Biochemist: The target is human Sushi domain-containing protein 2 (SUSD2), and the binder is a nanobody.

The target segment is: RLASAFGDPHFVTFDGTNFTFNGRGEYVLLEAALTDLRVQARAQPGTMSNGTETRGTGLTAVAVQEGNSDVVEVRLANRTGGLEVLLNQEVLSFTEQSWMDLKGMFLSVAAGDRVSIMLASGAGLEVSVQGPFLSVSVLLPEKFLTHTHGLLGTLNNDPTDDFTLHSGRVLPPGTSPQELFLFGANWTVHNASSL

The starting nanobody is: EVQLVESGGGLVQPGGSLRLSCAASGFTFSSYAMSWVRQAPGKGLEWIGRIYSGGSTSYNPSLKSLVTISRDNSKNTLYLQMNSLRAEDTATYYCAKGRWTFTSGTFEYTFDYWGQGTTVTVSS

Predicted complex (target, then binder):
């Protein structure tokens, strides 16, 4: 099952729900207790080529950890374009290789602008550059069915509960724009939970 | 062709320390996780630990306090530091190369190449 986040930022949940949440800060894209999988993203204004900020926000970084795996962050590279990869908060160099066996994951880099991560659970992430922002895709194997939370929704073949809050409360179908903003803001990452 | 050559074994007194080396060639060493495994005389294989490409490690819990695995990617060399050695640490020590593989819908870590081993004897 595939979910994605791209643009300003636009989200497509695992069950196919589309929404836009123009937040600024760090957000939970996905949590799955089954494997202790956590995917977080940073949304902020982009920087145009002339150094000024964009008017809306989009994703500029994404981080992932599963269980006690290494922690990988992929972010927009300053000044050079493309992507920068951090491993346990230290910048990686790919001068000798385009892939690495990490603790709990396999990491590969293509053309300096696409990063792929395969986790031990079989979950996958792909991160690429899209204009001033990141495009993020998350692929989950079927064993995650009924086990996901966050901005990318619940994976249960029922899009009516994709707007599930931390409390477990479900915002109904036809939710107003104001309530969609509350859903997005509800999944804010606090400093103690930040990857 | 992949080659793994262990060295640094020998006789050591109880309580002593020893550092083993594994020289690697024939593959991009810096990309792969590397492991140490040992076999005491008459016993099965016992996994010691693994070091990943980024330097993170996983250890056999029963040995974690006794060993430290490190690597030098510029020299294509894997190391095993052993301290406070006891007679039960007498064994042949092997380095092994592994990789993550996707087999039958599961993502598994497997060993594909082994060295010939170096022998450590802990005796008075």
């Amino acid at each position: 099952r595939l979910a994605s986040a791209f643009g300003d930022p636009h989200f497509v949940t695992f069950d196919g729900t589309n929404f836009t949440f123009n937040g600024r800060g760090e957000y939970v894209l996905l949590e799955a207790a089954l494997t202790d999988l956590r995917v977080q993203a940073r949304a902020q204004p982009g920087t145009m080529s002339n150094g000024t900020e964009t008017r809306g926000t989009g994703l500029t970084a994404v981080a992932v950890q599963e269980g006690n795996s290494d922690v990988v962050e992929v972010r927009l590279a300053n000044r050079t374009g493309g992507l920068e990869v951090l491993l346990n908060q230290e910048v990686l160099s790919f001068t000798e290789q385009s892939w690495m066996d990490l603790k709990g994951m396999f990491l590969s880099v293509a053309a300096g602008d696409r990063v792929s991560i395969m986790l031990a659970s079989g979950a996958g992430l792909e991160v690429s550059v899209q204009g001033p922002f990141l495009s993020v895709s998350v692929l989950l194997p079927e064993k995650f069915l009924t086990h996901t939370h966050g901005l990318l929704g619940t994976l249960n073949n029922d899009p009516t509960d994709d707007f599930t809050l931390h409390s477990g409360r479900v915002l109904p179908p036809g939710t107003s724009p104001q309530e969609l903003f509350l859903f997005g803001a509800n999944w804010t990452v606090h400093n103690a939970s930040s990857l | 062709e992949v080659q793994l050559v262990e060295s640094g074994g020998g006789l050591v007194q109880p309580g002593g320390s020893l550092r083993l080396s594994c020289a690697a060639s024939g593959f991009t060493f810096s990309s792969y996780a590397m492991s140490w495994v040992r076999q005491a005389p008459g016993k099965g294989l016992e996994w010691i630990g693994r070091i990943y490409s980024g330097g993170s490690t996983s250890y056999n819990p029963s040995l974690k306090s006794l060993v430290t695995i490190s690597r030098d990617n510029s020299k294509n060399t894997l190391y095993l530091q052993m301290n406070s050695l006891r007679a039960e640490d007498t064994a042949t020590y092997y380095c092994a190369k592994g990789r993550w593989t996707f087999t039958s819908g599961t993502f598994e870590y497997t060993f594909d190449y082994w060295g010939q081993g170096t022998t450590v004897t802990v005796s008075s």

Where is the site?

Structural biologist: Mainly on the strands and loops spanning target Glu96 to Phe106 and Met118 to Gly122. Numbering is sequential along each chain, with no antibody scheme. All structures and outcomes here are computed, and none is backed by experiment.

Biochemist: The first trial changes binder threonine 57 to glutamine, in CDR2. What happens?

Structural biologist: Thr57 only grazes target Lys103. Predicted affinity is about the same, so the starting design remains the parent, the best so far. Glutamine also just brushes that lysine, apparently gaining nothing from its length.

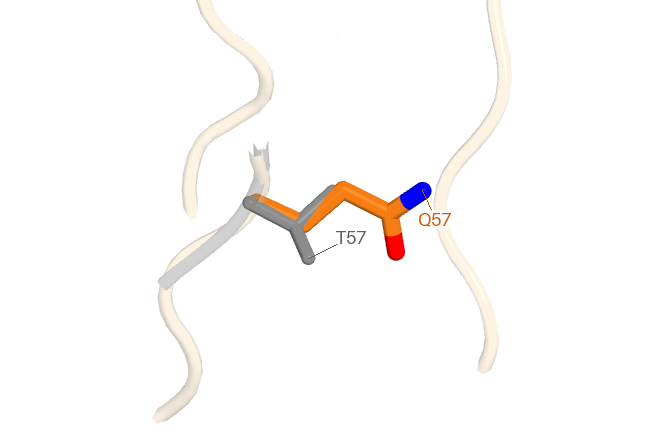
Threonine 57 to glutamine, with the old side chain gray and the new orange; target residues, blue in close-ups, are too distant to appear. Only one of the repeated predictions is pictured each time, with dashes for its possible hydrogen bonds; the text goes by what most predictions agree on, which may be fewer bonds.

Biochemist: What about phenylalanine 102 to tyrosine with phenylalanine 107 to leucine, in CDR3?

Structural biologist: Phe102 has no steady contact, while Phe107 rests on target Phe106, Met118, Leu119 and Ala120. Predicted affinity rises, and both mutations are kept. Tyr102 meets target Met118. Leu107 exchanges target Phe106 for Met105 and forms a backbone hydrogen bond with Ala120. The smaller leucine may let the loop settle closer, but either mutation could be responsible.

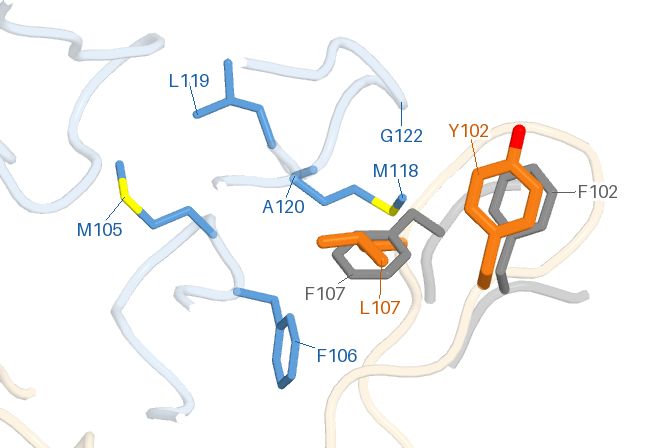
Phenylalanine 102 to tyrosine and phenylalanine 107 to leucine, near target Met105, Phe106, Met118 and Ala120.

Biochemist: And tyrosine 102 to phenylalanine with threonine 106 to tyrosine?

Structural biologist: Binder Tyr102 touches target Met118, and binder Thr106 touches target Ser121. This is a slightly poorer predicted binder, so the parent stays. Phe102 keeps its partner, but Tyr106 only skims the target's Ala120 to Gly122 and Lys143, suggesting that the ring finds no snug seat.

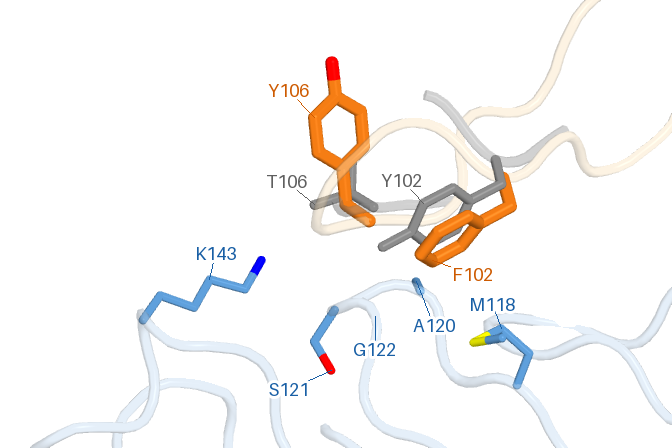
Tyrosine 102 to phenylalanine and threonine 106 to tyrosine, near target Met118, Ser121 and Lys143.

Biochemist: Suppose tyrosine 102 to phenylalanine comes with threonine 28 to tyrosine and serine 30 to arginine, in CDR1?

Structural biologist: Thr28 has no stable partner, Ser30 hydrogen-bonds to target Gln97, and Tyr102 lies on target Met118. Predicted affinity hardly moves, and nothing is kept. Tyr28 hydrogen-bonds to target Glu96 and touches Gln97, Arg30 makes no lasting contact, and Phe102 retains its partner. Gains and losses may cancel.

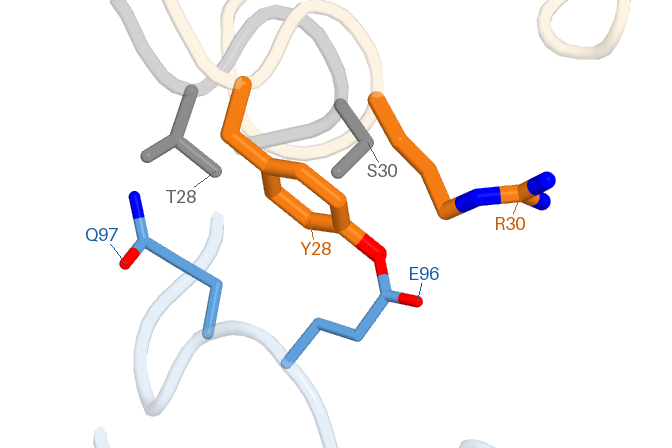
Threonine 28 to tyrosine and serine 30 to arginine, beside target Glu96 and Gln97.

Biochemist: And tyrosine 102 to phenylalanine, serine 104 to glycine and glycine 105 to serine?

Structural biologist: In CDR3, Tyr102 contacts target Met118, Ser104 is free, and Gly105 grazes target Ser121 and Gly122. Predicted affinity is similar, leaving the parent in place. Phe102 holds the same contact, and Ser105 adds only a faint touch on target Pro141. The tyrosine hydroxyl seems dispensable.

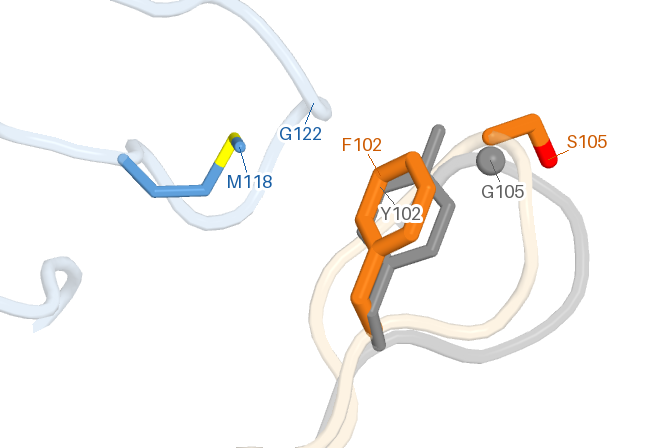
Glycine 105 to serine and tyrosine 102 to phenylalanine, with target Met118 and Gly122.

Biochemist: What comes of threonine 28 to lysine with tryptophan 100 to tyrosine?

Structural biologist: Thr28 is unengaged. Trp100, in CDR3, lies against target Asp101 and Gly104 and hydrogen-bonds to the backbone of Leu102 and Met105. The variant is predicted to bind slightly more tightly and becomes the parent. Lys28 bonds to the backbone of target Glu96. Tyr100 contacts target Asp101, Met105 and Phe106, and bonds to the backbone of Leu102 and Gly104. Binder Leu107 also reaches target Phe106, and binder Tyr109 reaches target Asp101. The smaller ring may let its neighbors close in, though the lysine could contribute too.

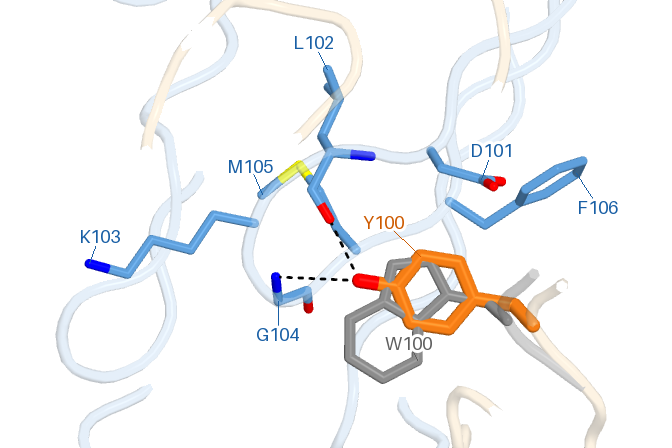
Tryptophan 100 to tyrosine, against target Asp101 through Phe106.

Biochemist: How about tyrosine 52 to glutamate with tyrosine 109 to lysine?

Structural biologist: Tyr52, in CDR2, covers target Asp101, Leu102 and Lys103, and Tyr109, in CDR3, touches the same aspartate. Predicted affinity falls sharply, and the pair is dropped. The nanobody adopts a different pose, with Glu52 on target Gln89 and Lys109 in a salt bridge with target Glu90. Replacing both rings with charges probably removes packing that the original pose needs.

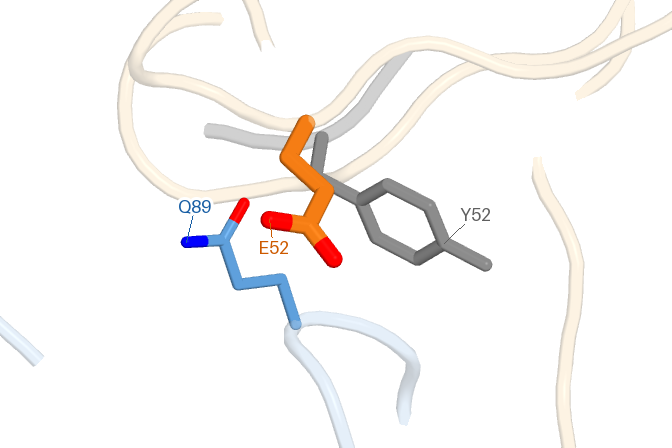
Tyrosine 52 to glutamate near target Gln89, with the old binder laid onto the new pose.

Biochemist: And tyrosine 52 to methionine with serine 58 to tyrosine?

Structural biologist: Tyr52 spans target Asp101 to Lys103, while Ser58, also in CDR2, just brushes that lysine. Predicted affinity is far lower, so the parent stands. The nanobody cannot be placed reliably, leaving no new contacts to interpret. Both trials that remove Tyr52 suggest its ring matters, although neither changes it alone.

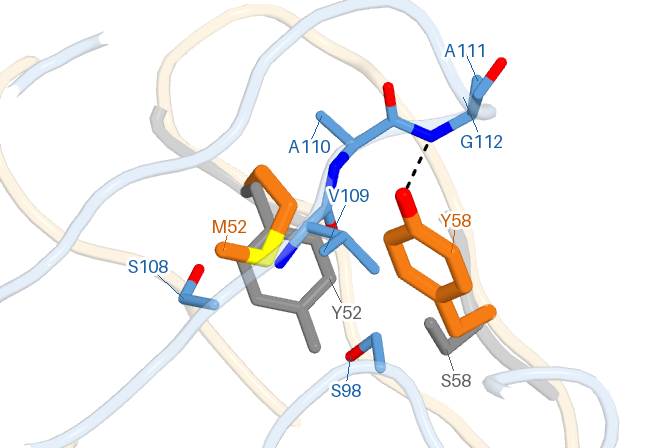
Tyrosine 52 to methionine and serine 58 to tyrosine, with the old binder laid onto the new pose near target Ser98 and Ser108 through Gly112.

Biochemist: What about serine 30 to arginine with tyrosine 102 to tryptophan?

Structural biologist: Ser30 bonds to target Gln97, and Tyr102 sits on target Met118. Predicted affinity increases slightly, and both mutations carry forward. Arg30 lies along target Glu96 and Gln97, forming a salt bridge with the glutamate, while the broader Trp102 covers target Met118 and Gly122. Either could help. Arg30 found no partner alongside Tyr28 earlier, so its role may depend on its neighbors.

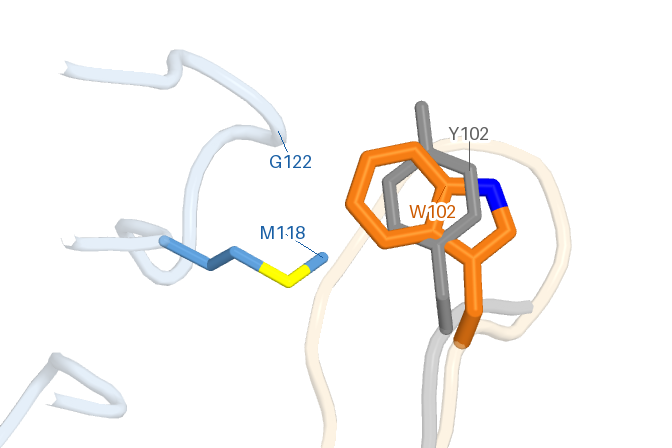
Tyrosine 102 to tryptophan, beside target Met118 and Gly122.

Biochemist: What does serine 53 to valine do?

Structural biologist: Ser53, in CDR2, nestles against target Met100 and Asp101, with a backbone-to-backbone hydrogen bond to the latter. The mutant is predicted to bind more weakly and is set aside. Val53 makes only glancing contacts and loses that bond. In CDR1, Arg30 loses its packing, and Ser31 trades its bond to target Trp99 for bonds to Gln97. A branched side chain probably crowds this close approach.

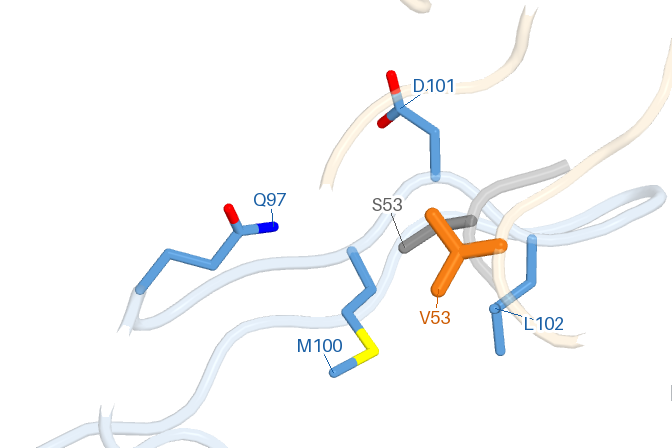
Serine 53 to valine, among target Gln97, Met100, Asp101 and Leu102.

Biochemist: And threonine 101 to valine with threonine 103 to valine?

Structural biologist: Neither CDR3 threonine has a steady target contact. Predicted affinity is essentially unchanged, and the parent stays. The valines find no partners either. Binder Leu107 slips off target Met105 and Phe106, suggesting those particular contacts are not essential.

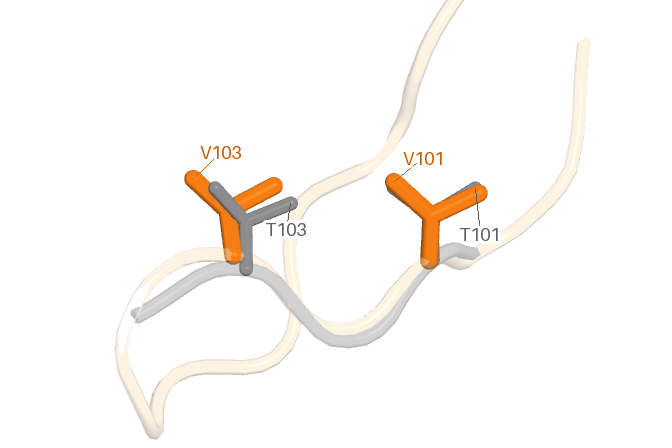
Threonine 101 to valine and threonine 103 to valine, with no target residue close enough to draw.

Biochemist: What if serine 104 to glycine and glycine 105 to serine come by themselves?

Structural biologist: Binder Ser104 is free, and Gly105 skims target Ser121 and Gly122. Predicted affinity holds level, so neither is kept. Gly104 remains free and Ser105 skims the same residues, as might be expected at an interface edge.

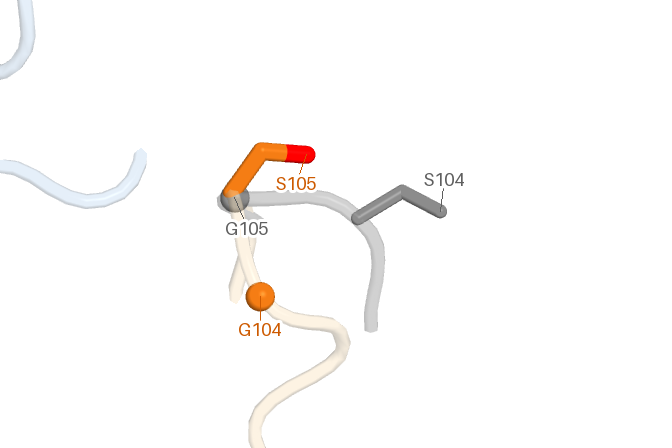
Serine 104 to glycine and glycine 105 to serine, with no target residue near enough to show.

Biochemist: And serine 58 to aspartate with threonine 101 to arginine?

Structural biologist: Ser58 lightly touches target Lys103, and binder Thr101 has no partner. Predicted affinity is about equal, and the parent is retained. Asp58 forms a salt bridge with that lysine, while Arg101 stays unengaged. The bridge may only repay the cost of taking water away from its charges.

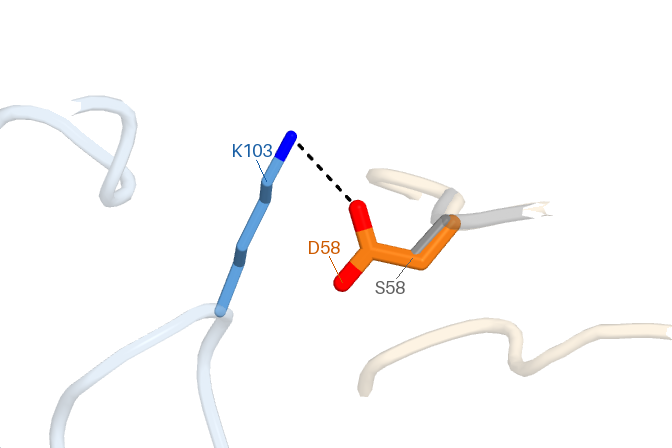
Serine 58 to aspartate, beside target Lys103.

Biochemist: What about leucine 107 to isoleucine?

Structural biologist: Leu107 contacts target Met105, Phe106, Met118, Leu119 and Ala120. Predicted affinity decreases, so leucine stays. Ile107 keeps target Leu119 and Ala120, including the backbone bond, but loses the rest. Binder Arg30 also loses its packing, and Tyr100 its bond to target Gly104. Branching next to the backbone probably fits this hydrophobic patch less well.

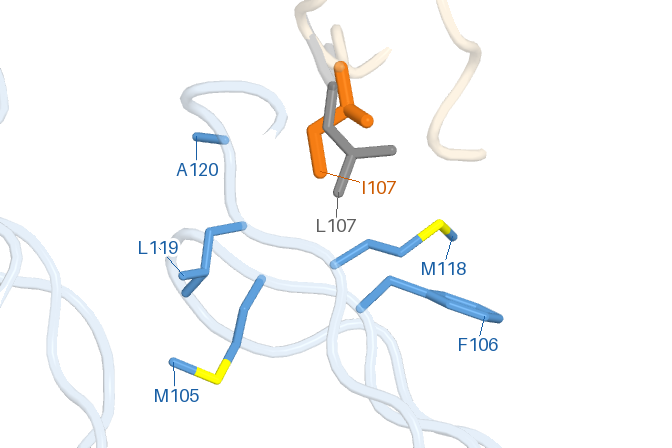
Leucine 107 to isoleucine, against target Met105, Phe106 and Met118 through Ala120.

Biochemist: Which design is best overall?

Structural biologist: The parent from the ninth trial: EVQLVESGGGLVQPGGSLRLSCAASGFKFRSYAMSWVRQAPGKGLEWIGRIYSGGSTSYNPSLKSLVTISRDNSKNTLYLQMNSLRAEDTATYYCAKGRYTWTSGTLEYTFDYWGQGTTVTVSS

It carries Lys28, Arg30, Tyr100, Trp102 and Leu107. It is a far better predicted binder than the start, with a confidently modelled interface.

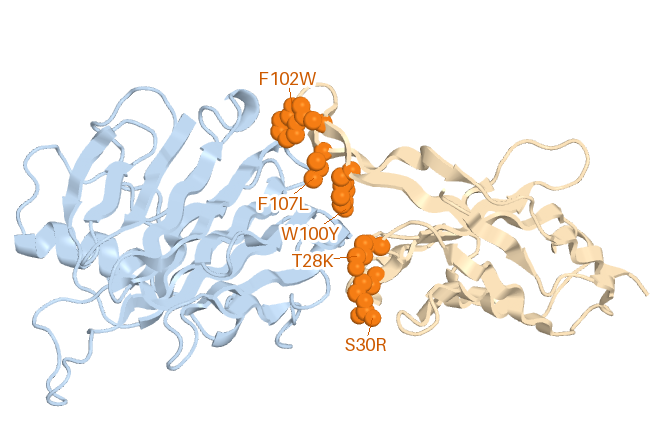
The final complex, with the target pale blue, the binder pale orange and side chains that differ from the start as orange spheres.

Biochemist: So what does this target want from a binder?

Structural biologist: The predictions favor a close fit around target Asp101, with backbone hydrogen bonds from binder Ser31, Ala33 and a small Ser53, and tyrosine rings at binder positions 52, 100 and 109. For the hydrophobic patch around target Met118, they favor leucine at binder position 107 and an aromatic ring at 102. Binder Lys28 and Arg30 may suit the edge by target Glu96, though neither is tested alone.

They argue against valine at 53, isoleucine at 107 and combinations that remove Tyr52, and mildly against the pair that puts tyrosine at binder position 106. Changes at loosely engaged positions, even one adding a salt bridge, bring little predicted benefit.